User: How does this nanobody sit on its target, a minor tail protein from Caudoviricetes?

Target: MGTSKQFSTTVPIEPDADIEAARWLARESFERTADNRGMKIHDYTETIVPAADIPPKMGEHLPLPIDAYVWYRFTAVGRVDDDLAAWFTAESQHRNEVNAHAKSV

Starting nanobody: QLQLVESGGGLVQPGGSLRLSCEASGFTGHDTVLFWYRQAPGKQRELVAFIFTVGWTVYADSVKGRFTISRDNAKNTVYLQMNSLRPEDTAIYYCVTYDRVSGPYLEYWGKGTPVTVSS

Expert: Every structure and binding outcome here is computed, and none is measured. Numbering runs sequentially along each chain, without an antibody scheme.

The binder's Phe35 (CDR1) and Tyr98 and Tyr105 (CDR3) cover a target patch formed by Pro55, Lys57 and Met58. In CDR2, Phe52 and Thr53 meet the target strand spanning Thr9 to Pro12, while Val54 reaches a nearby helix.

User: Quick sanity check on mutating the binder's tryptophan 56 to arginine and glutamate 107 to serine: gain, loss, or wash?

Expert: A large predicted loss. Trp56 in CDR2 rests against target Ile13 and Ala22, while Glu107 in CDR3 only grazes target Lys57. The variant has no reliable placement. Putting a charge against nonpolar residues may be the problem, but neither mutation is tested alone.

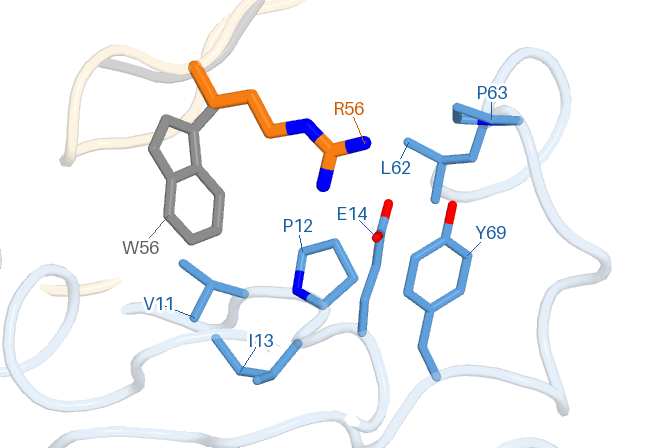
Tryptophan 56 to arginine is overlaid on the earlier pose near target Pro12 and Ile13, with the old side chain gray, the new orange and target residues blue. Throughout, dashed lines are the polar contacts of just the one model drawn; the text goes by what most predictions agree on, which may be fewer bonds.

User: Would the methionine variant at position 50, phenylalanine 50 to methionine, be a stronger or a weaker candidate?

Expert: Stronger, the prediction suggests, so it becomes the parent sequence for the next round. In CDR2, Phe50 skims target Met58 and Leu62, and methionine just as lightly brushes target Lys57 and Met58. A flexible chain may fit more easily, though these contacts hardly explain the gain.

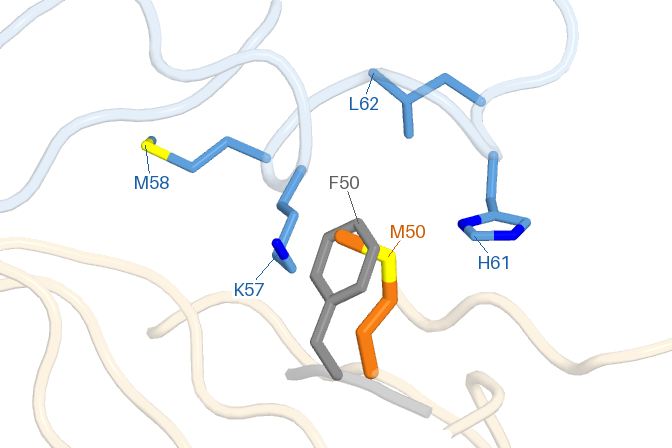
Phenylalanine 50 to methionine is shown beside target Lys57, Met58 and Leu62.

User: Tyrosine 98 to arginine: keep or toss, binding-wise?

Expert: Toss; predicted binding worsens sharply. The tyrosine lies against target Pro55, Lys57 and Met58, and with arginine no convincing pose emerges. Losing the ring and bringing positive charge near that lysine could both hurt.

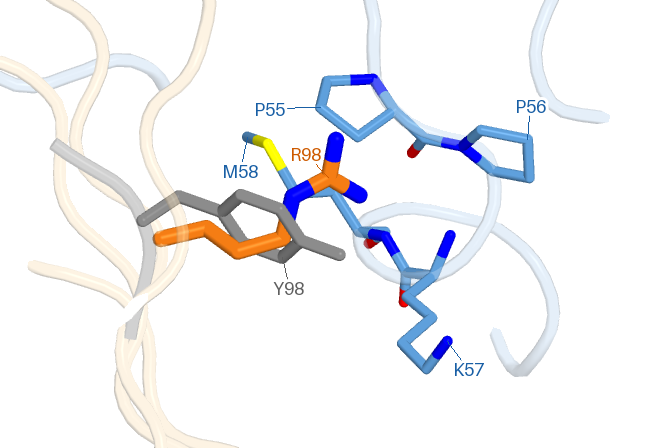
Tyrosine 98 to arginine is overlaid on the earlier pose near target Pro55, Lys57 and Met58.

User: Does phenylalanine 35 to tyrosine sacrifice binding strength?

Expert: No, predicted strength improves, and Tyr35 joins the parent sequence. Phenylalanine leans on target Lys57 and Met58. Tyrosine hydrogen-bonds to their backbone and rests against target Met58 and His61, so the added hydroxyl plausibly anchors the ring. Elsewhere, binder Thr28 gains a backbone hydrogen bond to target Lys5, while binder Tyr37 and Trp56 lose contact with target Lys57 and Pro12, respectively.

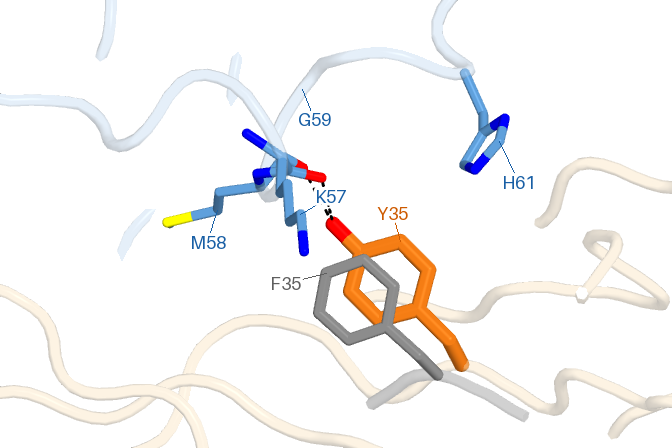
Phenylalanine 35 to tyrosine appears with target Lys57, Met58 and His61.

User: Phenylalanine 52 to leucine with threonine 53 to serine: gain, loss, or wash?

Expert: A large computed loss. Phe52 covers target Val11, Pro12 and Leu62, and Thr53 both touches and hydrogen-bonds to target Thr9. The variant cannot be placed with confidence. Both replacements keep the general chemistry but are smaller, so lost packing is a plausible cause, with each one's share unknown.

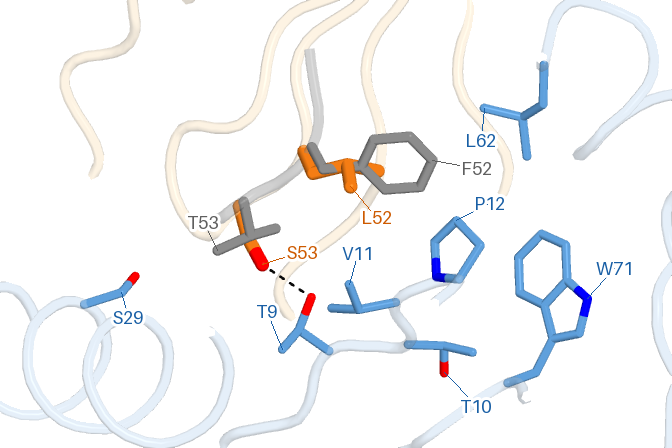
Phenylalanine 52 to leucine and threonine 53 to serine appear near target Thr9, Val11, Pro12 and Leu62.

User: Would threonine 32 to glutamine make a stronger or a weaker candidate?

Expert: Weaker, by prediction. Thr32 in CDR1 nestles against target Thr10 and Met58, whereas the longer glutamine finds no lasting contact. Binder Asp31 gains a hydrogen bond to target Ser29, but binder Phe27, Thr28 and Gly29 lose their respective contacts with target Thr33, Lys5 and Ser8, suggesting a shifted loop.

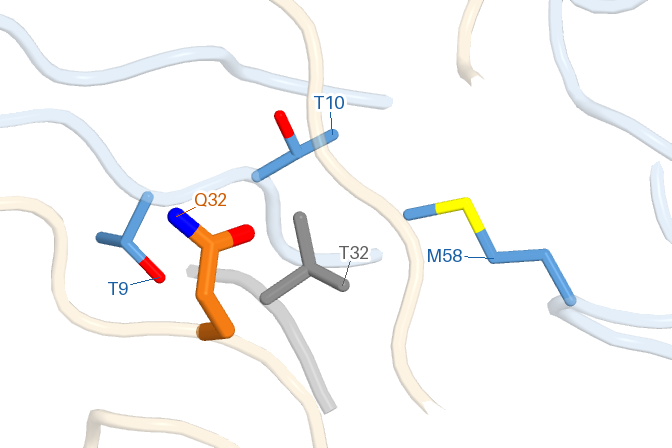
Threonine 32 to glutamine is shown beside target Thr9, Thr10 and Met58.

User: Tyrosine 98 to arginine, now with Tyr35 in place: keep or toss?

Expert: Toss; modelled binding is again far worse. The ring's packing against target Pro55, Lys57 and Met58 is given up, and no dependable pose remains. Binder Tyr35 apparently cannot compensate.

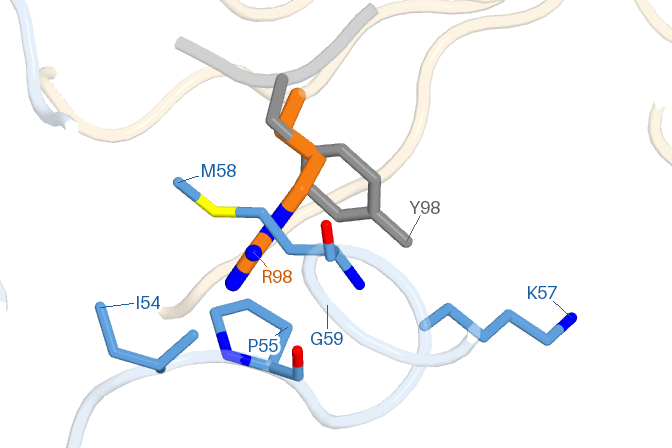
Tyrosine 98 to arginine is overlaid on the earlier pose beside target Ile54, Pro55, Lys57 and Met58.

User: Does aspartate 99 to valine sacrifice binding strength?

Expert: No, computed strength improves, and Val99 is carried forward. Neither residue at this CDR3 position holds a stable contact with the target, but binder Val33 now meets target Met58. The benefit may be indirect, with an uncharged, branched side chain helping to shape the loops.

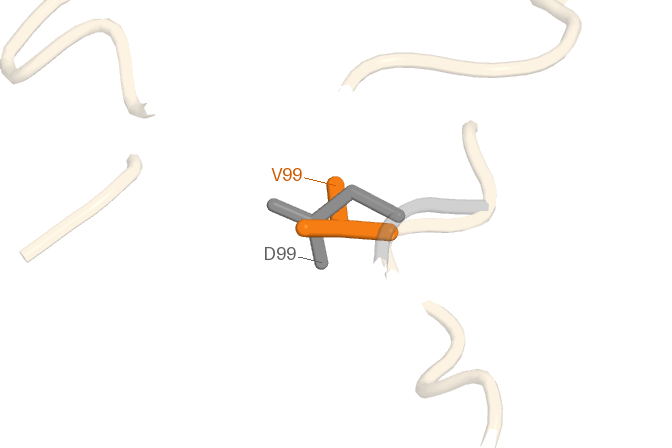
Aspartate 99 to valine is shown with no target residue close enough to draw.

User: Quick check on glycine 29 to isoleucine plus valine 54 to serine: gain, loss, or wash?

Expert: A heavy predicted loss. Gly29 in CDR1 forms a backbone-to-backbone hydrogen bond with target Ser8, and Val54 sits on target Val11, Leu25 and Ala26. The variant has no trustworthy pose. Isoleucine might crowd the backbone pairing, and polar serine might suit that nonpolar patch poorly; this round cannot separate them.

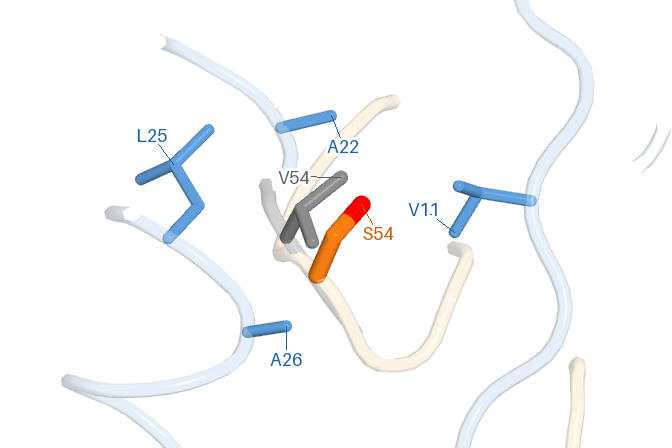
Valine 54 to serine appears among target Val11, Ala22, Leu25 and Ala26.

User: Would threonine 32 to tyrosine give a stronger or a weaker candidate?

Expert: Much weaker, the prediction indicates. Threonine's contacts with target Thr10 and Met58 disappear, and tyrosine makes no steady replacement. Binder Ala74 also loses its backbone hydrogen bond to target Asn36. The ring may be too bulky here.

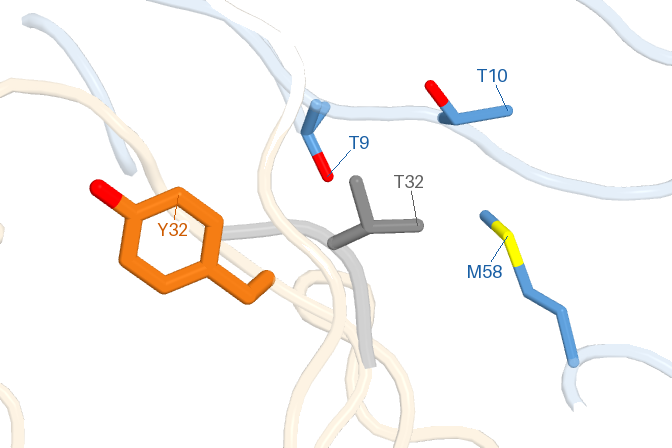
Threonine 32 to tyrosine is shown near target Thr9, Thr10 and Met58.

User: Threonine 32 to asparagine with tyrosine 35 to tryptophan: keep or toss?

Expert: Toss; expected binding worsens greatly. Asn32 loses threonine's hold on target Thr10 and Met58. Trp35 still touches target Met58 but lacks tyrosine's hydrogen bond to its backbone. Binder Asp31's backbone bond to target Thr9 also goes. Either mutation, or both, could be responsible.

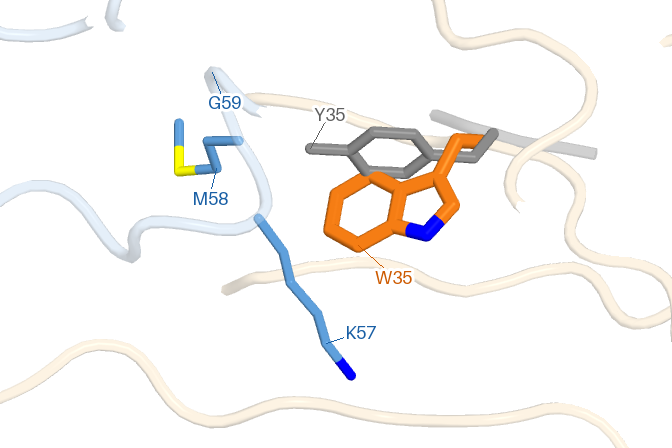
Tyrosine 35 to tryptophan appears beside target Lys57, Met58 and Gly59.

User: Does threonine 32 to glutamate sacrifice binding strength?

Expert: Yes, predicted strength drops. Glutamate lies along target Thr9 and Thr10, hydrogen-bonding to the latter's backbone and side chain, but gives up threonine's contact with target Met58. The new bonds may not repay that loss and the cost of partly burying a charge.

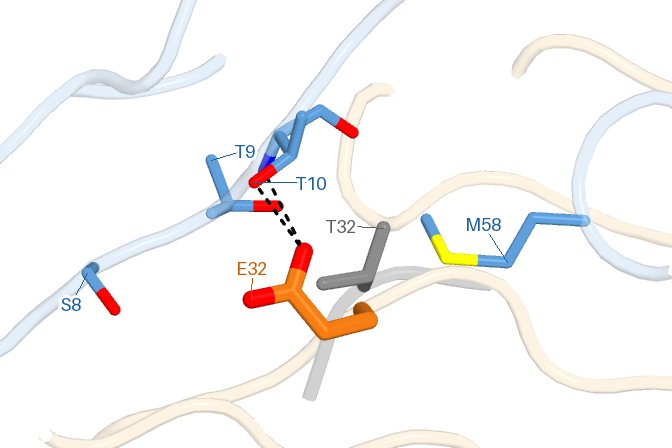
Threonine 32 to glutamate is shown with target Thr9, Thr10 and Met58.

User: Sanity check on arginine 100 to isoleucine: gain, loss, or wash?

Expert: A modelled loss. Despite their like charges, binder Arg100 rests against target Arg73 and hydrogen-bonds to it through its own backbone. Isoleucine touches target Pro55 instead. Binder Phe27 gains contact with target Phe7, but binder Tyr105 loses its hydrogen bond to target Thr10 and its packing there and on target Met58. Arginine may help hold CDR3 in position.

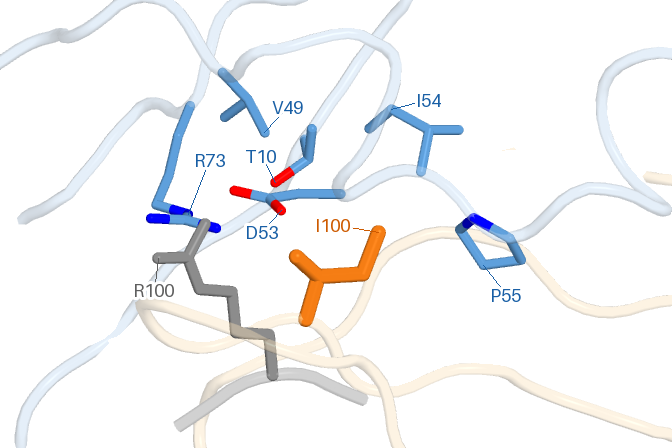
Arginine 100 to isoleucine appears near target Thr10, Pro55 and Arg73.

User: Would tyrosine 105 to asparagine make a stronger or a weaker candidate?

Expert: Far weaker, as predicted binding goes. Tyr105 hydrogen-bonds to target Thr10 and spreads across target Thr10, Ile54, Pro55 and Met58. With asparagine, the binder's placement is uncertain. A small amide can hydrogen-bond, but probably lacks the reach and nonpolar surface to cover this patch.

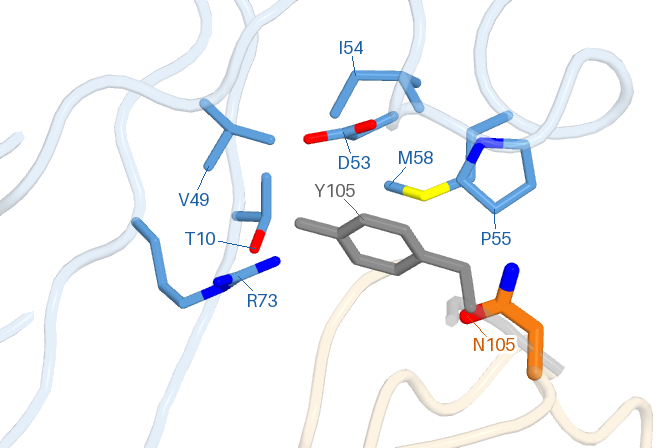
Tyrosine 105 to asparagine is shown among target Thr10, Ile54, Pro55 and Met58.

User: Tyrosine 35 to leucine: keep or toss, binding-wise?

Expert: Toss; computed binding falls steeply. Leucine only grazes target Lys57, losing tyrosine's packing and hydrogen bond at target Met58. Binder Tyr37 and Leu47 pick up contacts around target Lys57 and Glu60, but binder Asp31, Phe52 and Ala74 lose theirs with target Thr9, Leu62 and Asn36, respectively. Without the ring, the binder may settle differently.

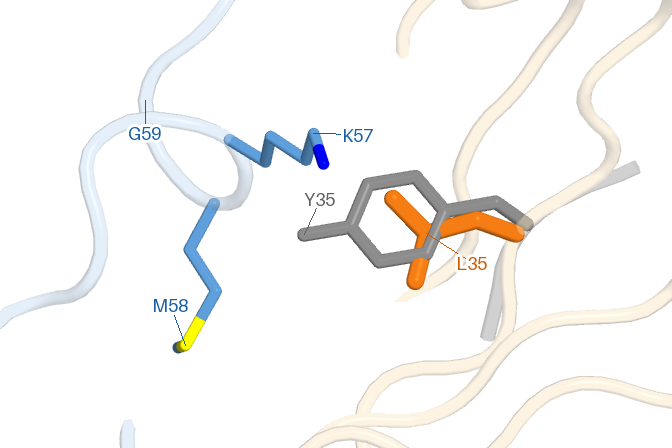
Tyrosine 35 to leucine appears with target Lys57, Met58 and Gly59.

User: Does tyrosine 35 to threonine sacrifice binding strength?

Expert: Yes, a great deal of predicted strength. Threonine makes no stable target contact, its hydroxyl presumably falling short of the target Met58 backbone that tyrosine reaches. Binder His30 loses contacts with target Gln6 and Ser8, while binder Asp31 trades its backbone bond to target Thr9 for other contacts along that strand.

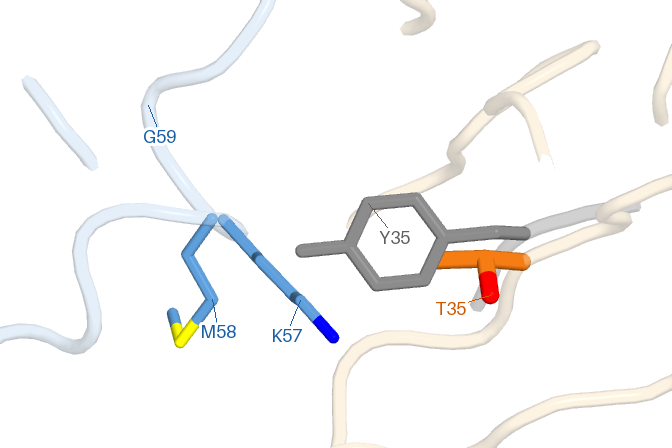
Tyrosine 35 to threonine is shown beside target Lys57, Met58 and Gly59.

User: Histidine 30 to asparagine with aspartate 31 to glutamate: gain, loss, or wash?

Expert: A predicted gain, and both enter the parent sequence. His30 touches target Gln6 and hydrogen-bonds to its backbone and to target Ser8. Asn30 bonds to the backbone and side chain of each, while Glu31 keeps aspartate's backbone bond to target Thr9. Binder Thr32, Arg100 and Val101 add hydrogen bonds to target Thr10, Ser8 and Gln6, respectively. An amide, both donor and acceptor, may suit this polar strand, though neither mutation can be credited alone.

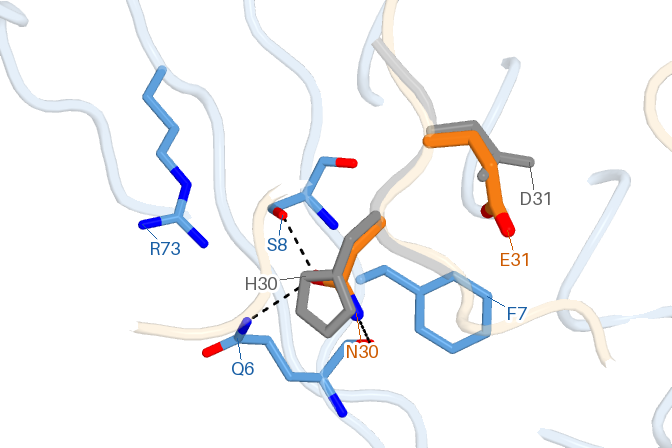
Histidine 30 to asparagine and aspartate 31 to glutamate appear near target Gln6, Phe7 and Ser8.

User: Which design ranks best overall?

Expert: The one combining Asn30, Glu31, Tyr35, Met50 and Val99. It has a confidently modelled interface and is predicted to bind far better than the start.

Its sequence: QLQLVESGGGLVQPGGSLRLSCEASGFTGNETVLYWYRQAPGKQRELVAMIFTVGWTVYADSVKGRFTISRDNAKNTVYLQMNSLRPEDTAIYYCVTYVRVSGPYLEYWGKGTPVTVSS

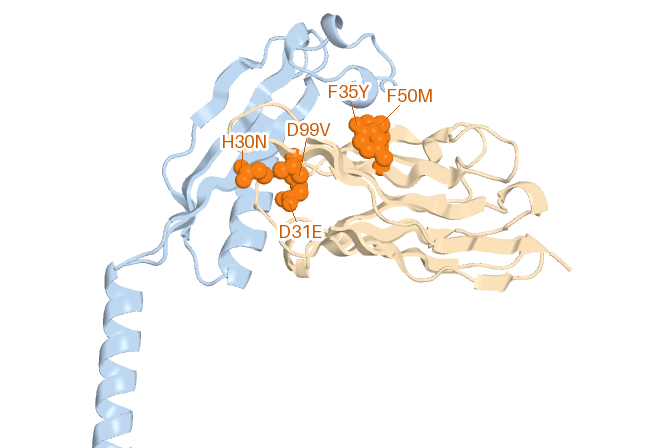
The whole final complex shows the target in pale blue, the binder in pale orange and side chains differing from the start as orange spheres.

User: What does this target want from a binder?

Expert: The predictions favor tyrosines at binder positions 35, 98 and 105 around target Pro55 and Met58. The rings supply packing, and those at 35 and 105 also deliver hydrogen bonds.

Along the target strand from Lys5 to Thr10, they favor a hydrogen-bonding CDR1, with Asn30 and Glu31 as a pair and compact Thr32 also touching target Met58. Flexible Met50, nonpolar Val99 and Arg100 are preferred too, possibly for indirect reasons. Gly29, Thr53 and hydrophobic Phe52, Val54 and Trp56 look worth retaining, although that evidence comes only from paired mutations.

The predictions disfavor small or nonaromatic replacements for those tyrosines, longer side chains at 32, and trimming positions 52 and 53 together. They also caution against adding hydrogen bonds or removing a like-charge pair at the expense of existing packing.